Interviewer: Which residue stands out at this binding site?

Designer: A phenylalanine on a strand of the target, where the CDR2 and CDR3 loops of a nanobody meet. The target is the molybdopterin synthase sulfur carrier subunit from Alphaproteobacteria. All structures and binding effects here are model predictions, and experiments might show something different.

Interviewer: The target sequence is: MKLLYFAWVREKIGQTEENLPLPEGVSTVGGLISWLRARSPGHAAAFADPRLIRCAIGQEFAGLDTPLAGAAEVAFFPPVTGG

The starting nanobody is: QVQLVESGGGLVQAGGSLRLSCAASGLTSDSYIIAWFRRAPGKEREFVAAILLKIGFPYYADSVKGRFTISRDHAKNTVSLQMNSLRPEDTAVYYCAAVSDDYFDTMPLDSAYDYWGQGTRVTVSA

The predicted pose of the binder on its target:
Amino acid sequence: MKLLYFAWVREKIGQTEENLPLPEGVSTVGGLISWLRARSPGHAAAFADPRLIRCAIGQEFAGLDTPLAGAAEVAFFPPVTGG
Amino acid sequence: QVQLVESGGGLVQAGGSLRLSCAASGLTSDSYIIAWFRRAPGKEREFVAAILLKIGFPYYADSVKGRFTISRDHAKNTVSLQMNSLRPEDTAVYYCAAVSDDYFDTMPLDSAYDYWGQGTRVTVSA
Repeated sequence: MKLLYFAWVREKIGQTEENLPLPEGVSTVGGLISWLRARSPGHAAAFADPRLIRCAIGQEFAGLDTPLAGAAEVAFFPPVTGG
Repeated sequence: QVQLVESGGGLVQAGGSLRLSCAASGLTSDSYIIAWFRRAPGKEREFVAAILLKIGFPYYADSVKGRFTISRDHAKNTVSLQMNSLRPEDTAVYYCAAVSDDYFDTMPLDSAYDYWGQGTRVTVSA
């Protein structure tokens, strides 16, 4: 599974992308965010407030309850201002 | 040197459709946002739609959501804006713009964009 980071999410994490297998016990976007928060200080800072994070799977927004099963890519980015 | 060239503008009656194209050259990667803005006579330039090239993710202004569709063609380095159910208030010069996808959160702000086309005129008659 490929994770993609944009804008200040990318800056705080220090990476544009990561490749990792789906972690054991993680099945939803919300679960993945919680797992990623423990991965590094940058991840903790980026995902500190999930309300400031948007997620996309494919060409659609994905909510916290969205299942990860079958996803090849998951993108994380901040809310768009003025939009 | 990124260059953007718009095409497809014209005159159409209300309820009609037009398809605009933005030919992008000089892009060194897919790490760009390509957007459409428009300027109506006597008004400020406003955001219409954008696409995050790396993943094909579209974003729309509320005023055009459901009527306009932005898409990319990987093979031709073009971004298209399909405009359906056109209204007289859609009359404007339409501009293609590009910026690094580092600026995703400011995507609707015209001041965030580094590269601009010359514009294509769209007129929707009553």

Numbering runs sequentially along each chain, with no antibody scheme. Would the F104I variant, in the binder's CDR3, be a stronger or a weaker candidate?

Designer: Stronger, the prediction says, and it becomes the running best. Phenylalanine rests against target F77 and V80, whereas isoleucine lies against target F6 and F77. Elsewhere, binder I55 replaces binder L52 against target F6, and binder D102 comes near the like charge of target E11. The branched side chain may fit the target's aromatic rings well enough to outweigh that repulsion.

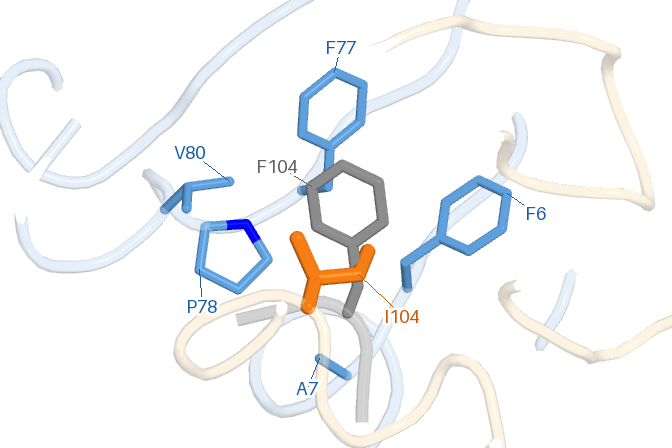
F104I is shown with the old side chain in gray, the new one in orange, and target F6, F77 and V80 in blue. Here and below, any dashes link polar atoms that lie close in one sampled model; the text goes by what most predictions agree on, which may be fewer bonds.

Interviewer: What does G56A, in CDR2, do to affinity?

Designer: It has no discernible predicted effect, so glycine stays. Glycine only grazes target Q59, while the alanine variant makes a backbone hydrogen bond to it, and binder L52 returns to target F6. These added contacts bring no evident benefit.

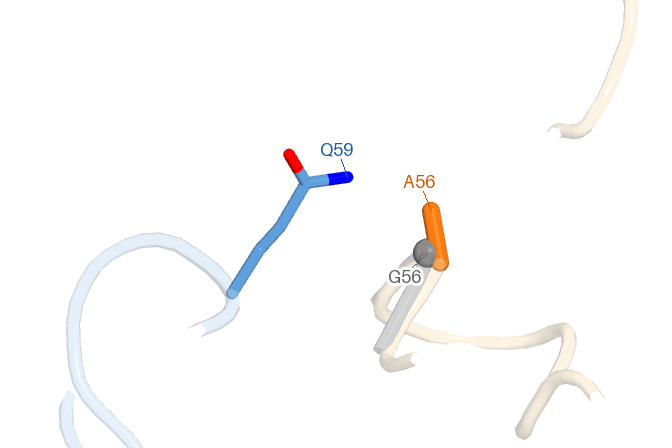
G56A is shown beside target Q59.

Interviewer: Does D105E, in CDR3, favor binding or disfavor it?

Designer: It favors binding in the model and joins F104I in the running best. Both residues hydrogen-bond with target T81, including backbone to backbone. Glutamate also leans on target P78, a contact aspartate makes in the starting design but lacks after F104I. The extra methylene probably lets it reach the proline while the backbone stays paired.

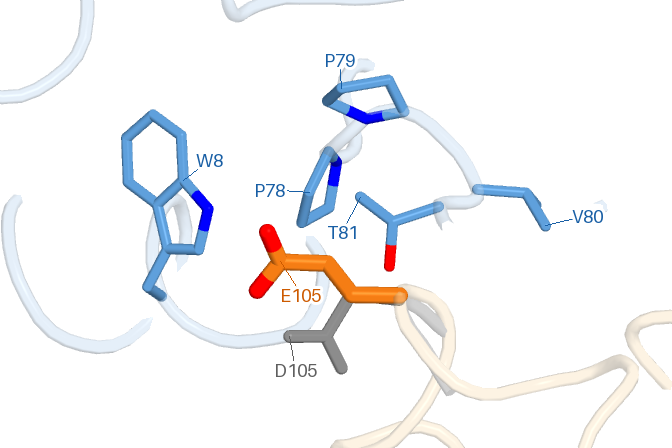
D105E is shown with target P78, V80 and T81.

Interviewer: How would F57L, in CDR2, change engagement with the target?

Designer: It strengthens predicted engagement and is carried forward too. Leucine keeps phenylalanine's contacts with target A56, E60, F61 and F77 but gives up target Q59, as does binder P58. Meanwhile, binder Y59 gains contact with target F61. A smaller hydrophobic residue may let the neighboring side chains settle more comfortably.

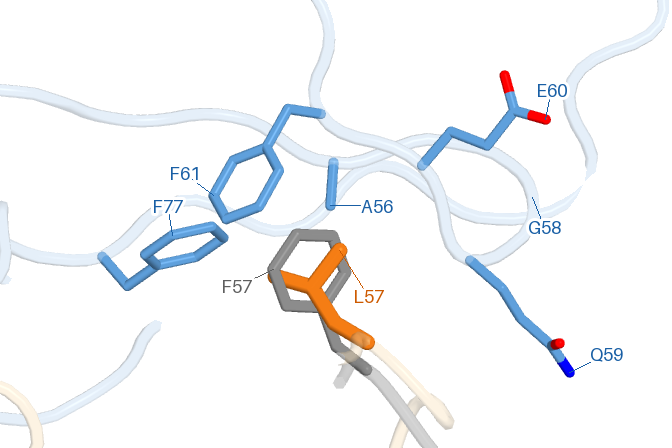
F57L is shown among target A56, Q59, E60, F61 and F77.

Interviewer: Would K54A, also in CDR2, make the binder better?

Designer: Probably not; it is predicted to be worse than the running best. Alanine still touches target F6, as lysine does, and binder I55 picks up target A75. The contacts don't explain the decline.

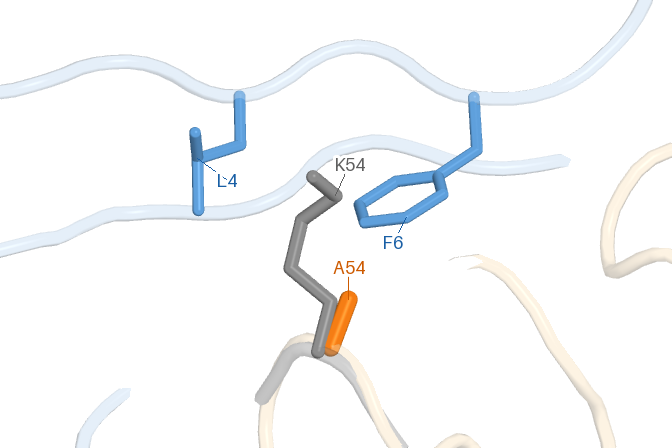
K54A is shown near target L4 and F6.

Interviewer: Would K54M be a stronger or a weaker candidate?

Designer: Weaker, by the prediction, so lysine stays. Methionine also sits against target F6, though binder I55 loses its contact with that ring. Since neither a short nor a long nonpolar side chain matches lysine, its charged tip may matter, although no salt bridge appears.

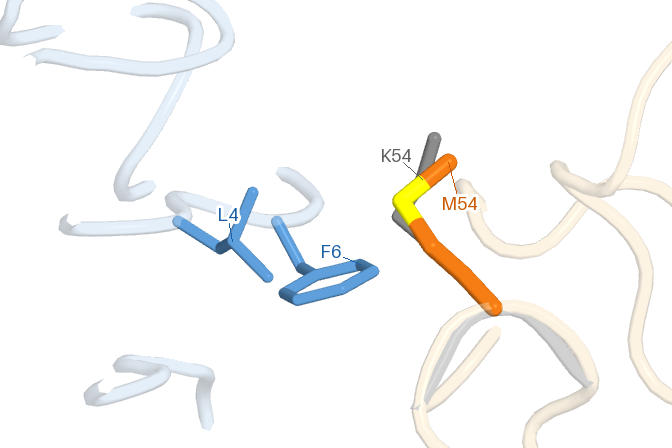
K54M is shown near target L4 and F6.

Interviewer: Back in CDR3, how do you assess the effect of I104Y on affinity?

Designer: Predicted affinity falls sharply. Isoleucine touches target F6 and F77, while tyrosine leaves F6 and lies along target F77, P78 and V80. Binder M107 also loses target V80. The bulky ring seems unable to sit where isoleucine does and may displace its neighbor.

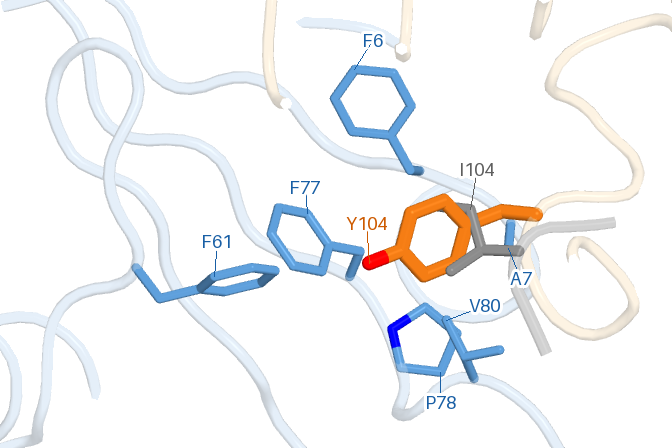
I104Y is shown with target F6, F77, P78 and V80.

Interviewer: Does I104F, restoring the starting residue, favor binding or disfavor it?

Designer: It strongly disfavors binding in the model. Phenylalanine keeps target F77 but trades target F6 for V80, which binder M107 again loses. A new salt bridge from binder D101 to target R10 doesn't compensate. This suggests that tyrosine's trouble lies mainly in its ring rather than its hydroxyl. Isoleucine stays.

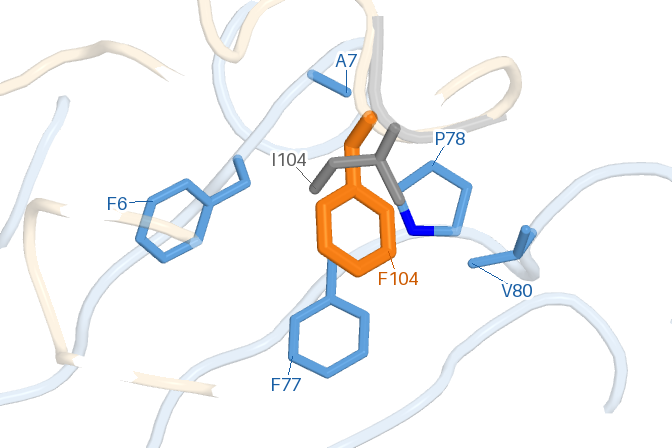
I104F is shown with target F6, F77 and V80.

Interviewer: How would D102I, in the same loop, change engagement?

Designer: It is expected to weaken engagement, so it isn't kept. Aspartate forms a salt bridge with R10 on a target helix, whereas isoleucine only brushes target A7 and R10. The likely cost is giving up a charge pair with little packing in return.

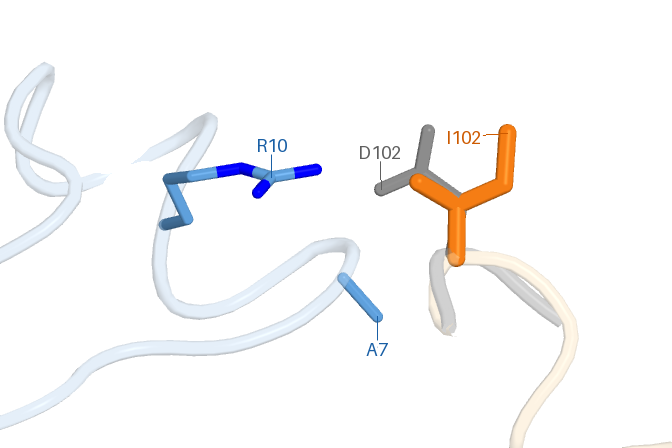
D102I is shown beside target A7 and R10.

Interviewer: Would L57W, in CDR2, improve the binder?

Designer: Probably not; it looks far worse in the prediction. Tryptophan keeps leucine's contacts with target A56 and F77 and reaches target Q59, but loses target E60 and F61. Binder Y59 also comes off target F61, and binder M107 off target V80. With leucine ahead of both aromatic residues, this spot appears to have limited room.

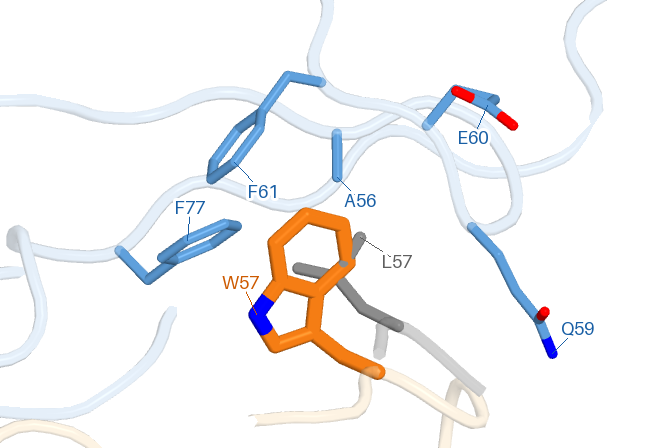
L57W is shown among target A56, Q59, E60, F61 and F77.

Interviewer: Is the neighboring edit, G56S, a stronger or a weaker candidate?

Designer: Neither; it is modelled as about equivalent, and the running best stands. Serine rests against target Q59, which glycine hardly reaches, and binder I55 gains target A75. As with alanine, closer contact with this glutamine seems to add little.

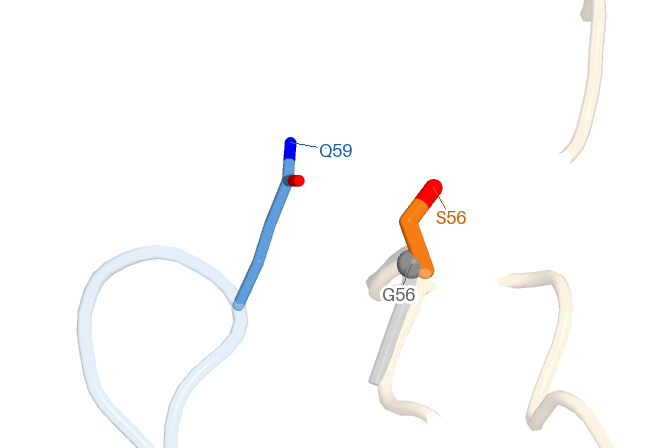
G56S is shown beside target Q59.

Interviewer: What is the effect of L52I, also in CDR2, on affinity?

Designer: No clear change is predicted, so leucine remains. Moving the branch closer to the backbone leaves only a glancing contact with target F6, where leucine packs. Binder I104 also loses that ring, while binder I55 gains target A75. The contacts don't show why those losses are tolerated, a caution against treating any one contact as decisive.

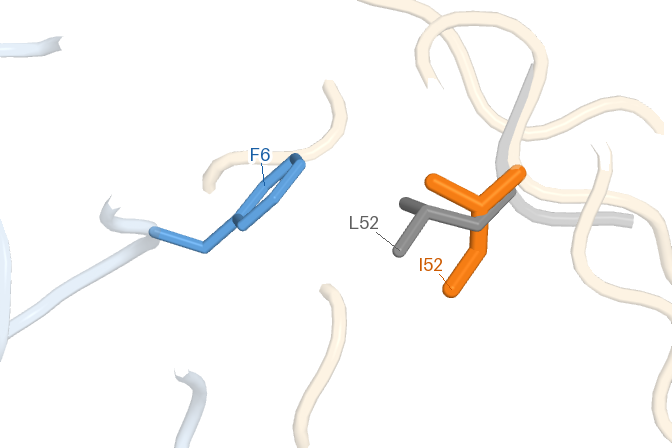
L52I is shown next to target F6.

Interviewer: Does I55Y, further along that loop, favor binding or disfavor it?

Designer: It is predicted to disfavor binding heavily, and isoleucine stays. Isoleucine lies against target F6, but with tyrosine the binder can't be placed reliably on the target. The larger ring may crowd the interface, though there is no trustworthy structure to support that.

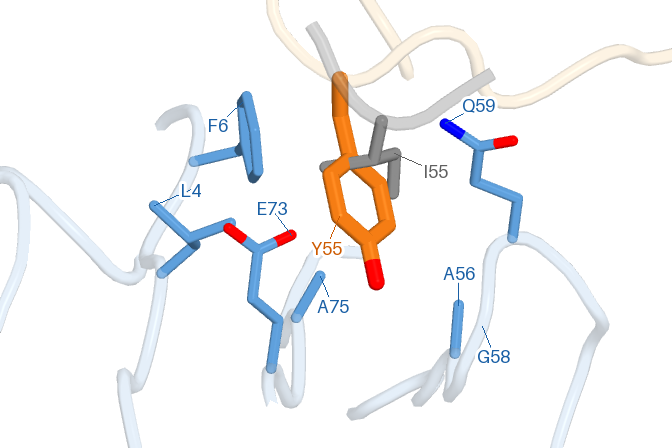
I55Y is shown with target L4, F6, E73 and A75.

Interviewer: How would E105D, restoring the starting residue in CDR3, change engagement?

Designer: It weakens computed engagement, so glutamate is retained. The hydrogen bonds with target T81 survive, but the packing against target P78 goes. The charge is the same, so the comparisons in both directions point to side-chain reach as the likely difference.

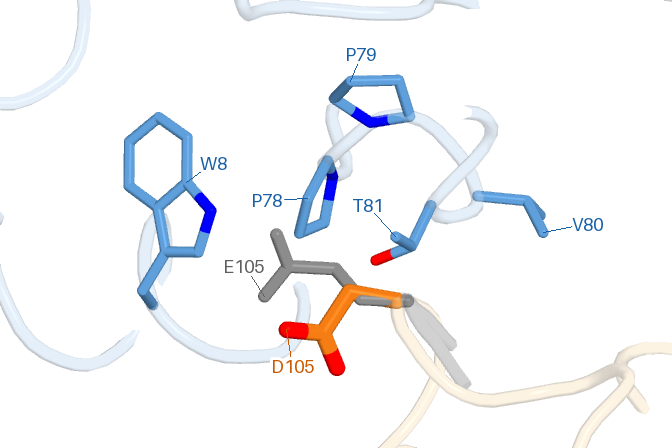
E105D is shown with target P78, V80 and T81.

Interviewer: Would I104V make the binder better?

Designer: Probably not; the prediction is much worse than for the running best. Valine loses isoleucine's contact with target F6 and merely skims target F77, P78 and V80. It is branched like isoleucine but one carbon shorter, so this position apparently needs enough length as well as a suitable shape.

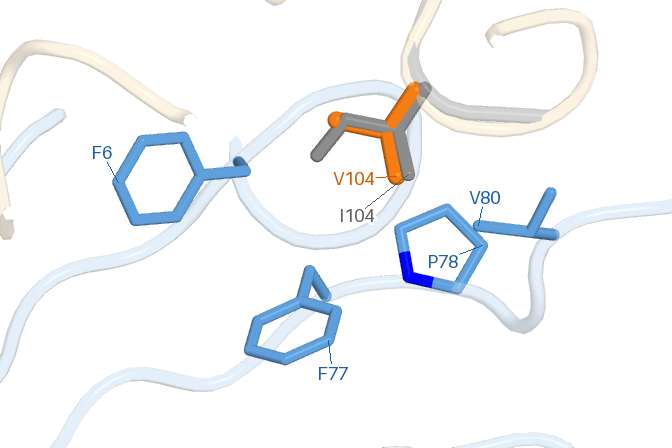
I104V is shown with target F6, F77, P78 and V80.

Interviewer: Would D101V, also in CDR3, be a stronger or a weaker candidate?

Designer: Far weaker, according to the model. Aspartate sits against target F6, whereas valine makes only faint contact with target F6, A7 and R10. The binder shifts, pulling its I55 off target F6 and its I104 off target F6 and F77. Aspartate may help hold the loop in shape, so a residue beside an aromatic ring doesn't necessarily benefit from being hydrophobic.

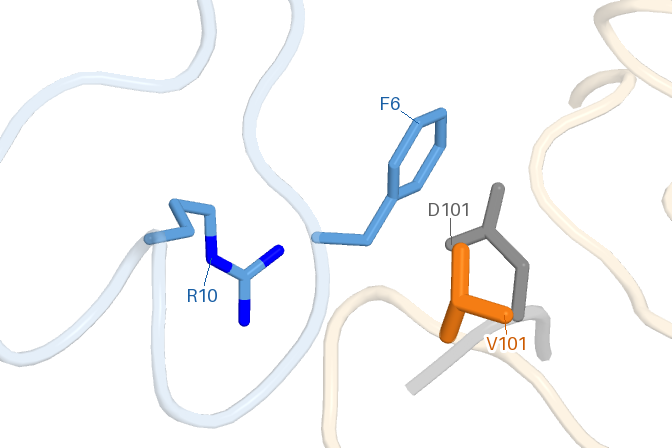
D101V is shown near target F6 and R10.

Interviewer: Which variant ranks best overall?

Designer: The one carrying F57L, F104I and D105E. It ranks far above the start, and its interface is predicted with confidence. Its sequence is: QVQLVESGGGLVQAGGSLRLSCAASGLTSDSYIIAWFRRAPGKEREFVAAILLKIGLPYYADSVKGRFTISRDHAKNTVSLQMNSLRPEDTAVYYCAAVSDDYIETMPLDSAYDYWGQGTRVTVSA

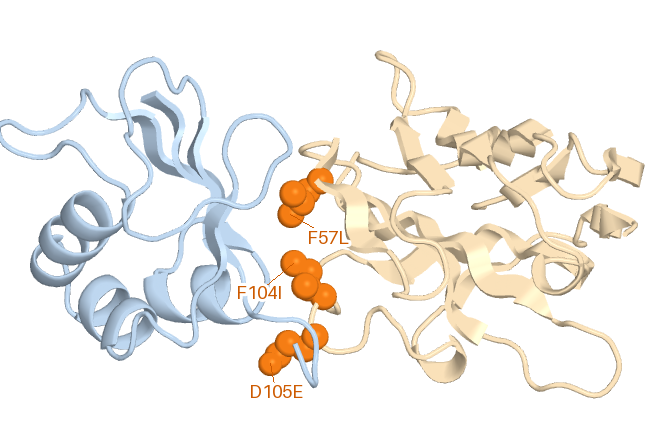
The whole final complex is shown with the target in pale blue, the binder in pale orange, and the side chains from F57L, F104I and D105E as orange spheres.

Interviewer: What does this target want from a binder?

Designer: The predictions favor medium-sized aliphatic side chains against its aromatic surface. Binder I104 spans target F6 and F77, binder L57 fits against target A56, E60, F61 and F77, and binder L52 and I55 gather around target F6. Binder Y59, M107 and P108 cover target V80, though no variant tests them.

Around that core, the predictions favor binder E105 for reaching target P78 while pairing with target T81, and binder D102 for its salt bridge with target R10. They also favor keeping binder K54 and D101, for less certain reasons. Binder position 56 accepts glycine, alanine or serine, and 52 accepts leucine or isoleucine. What they advise against in the binder is aromatic bulk at 55, 57 or 104, shorter side chains at 104 or 105, and nonpolar replacements for the charged residues at 54, 101 and 102.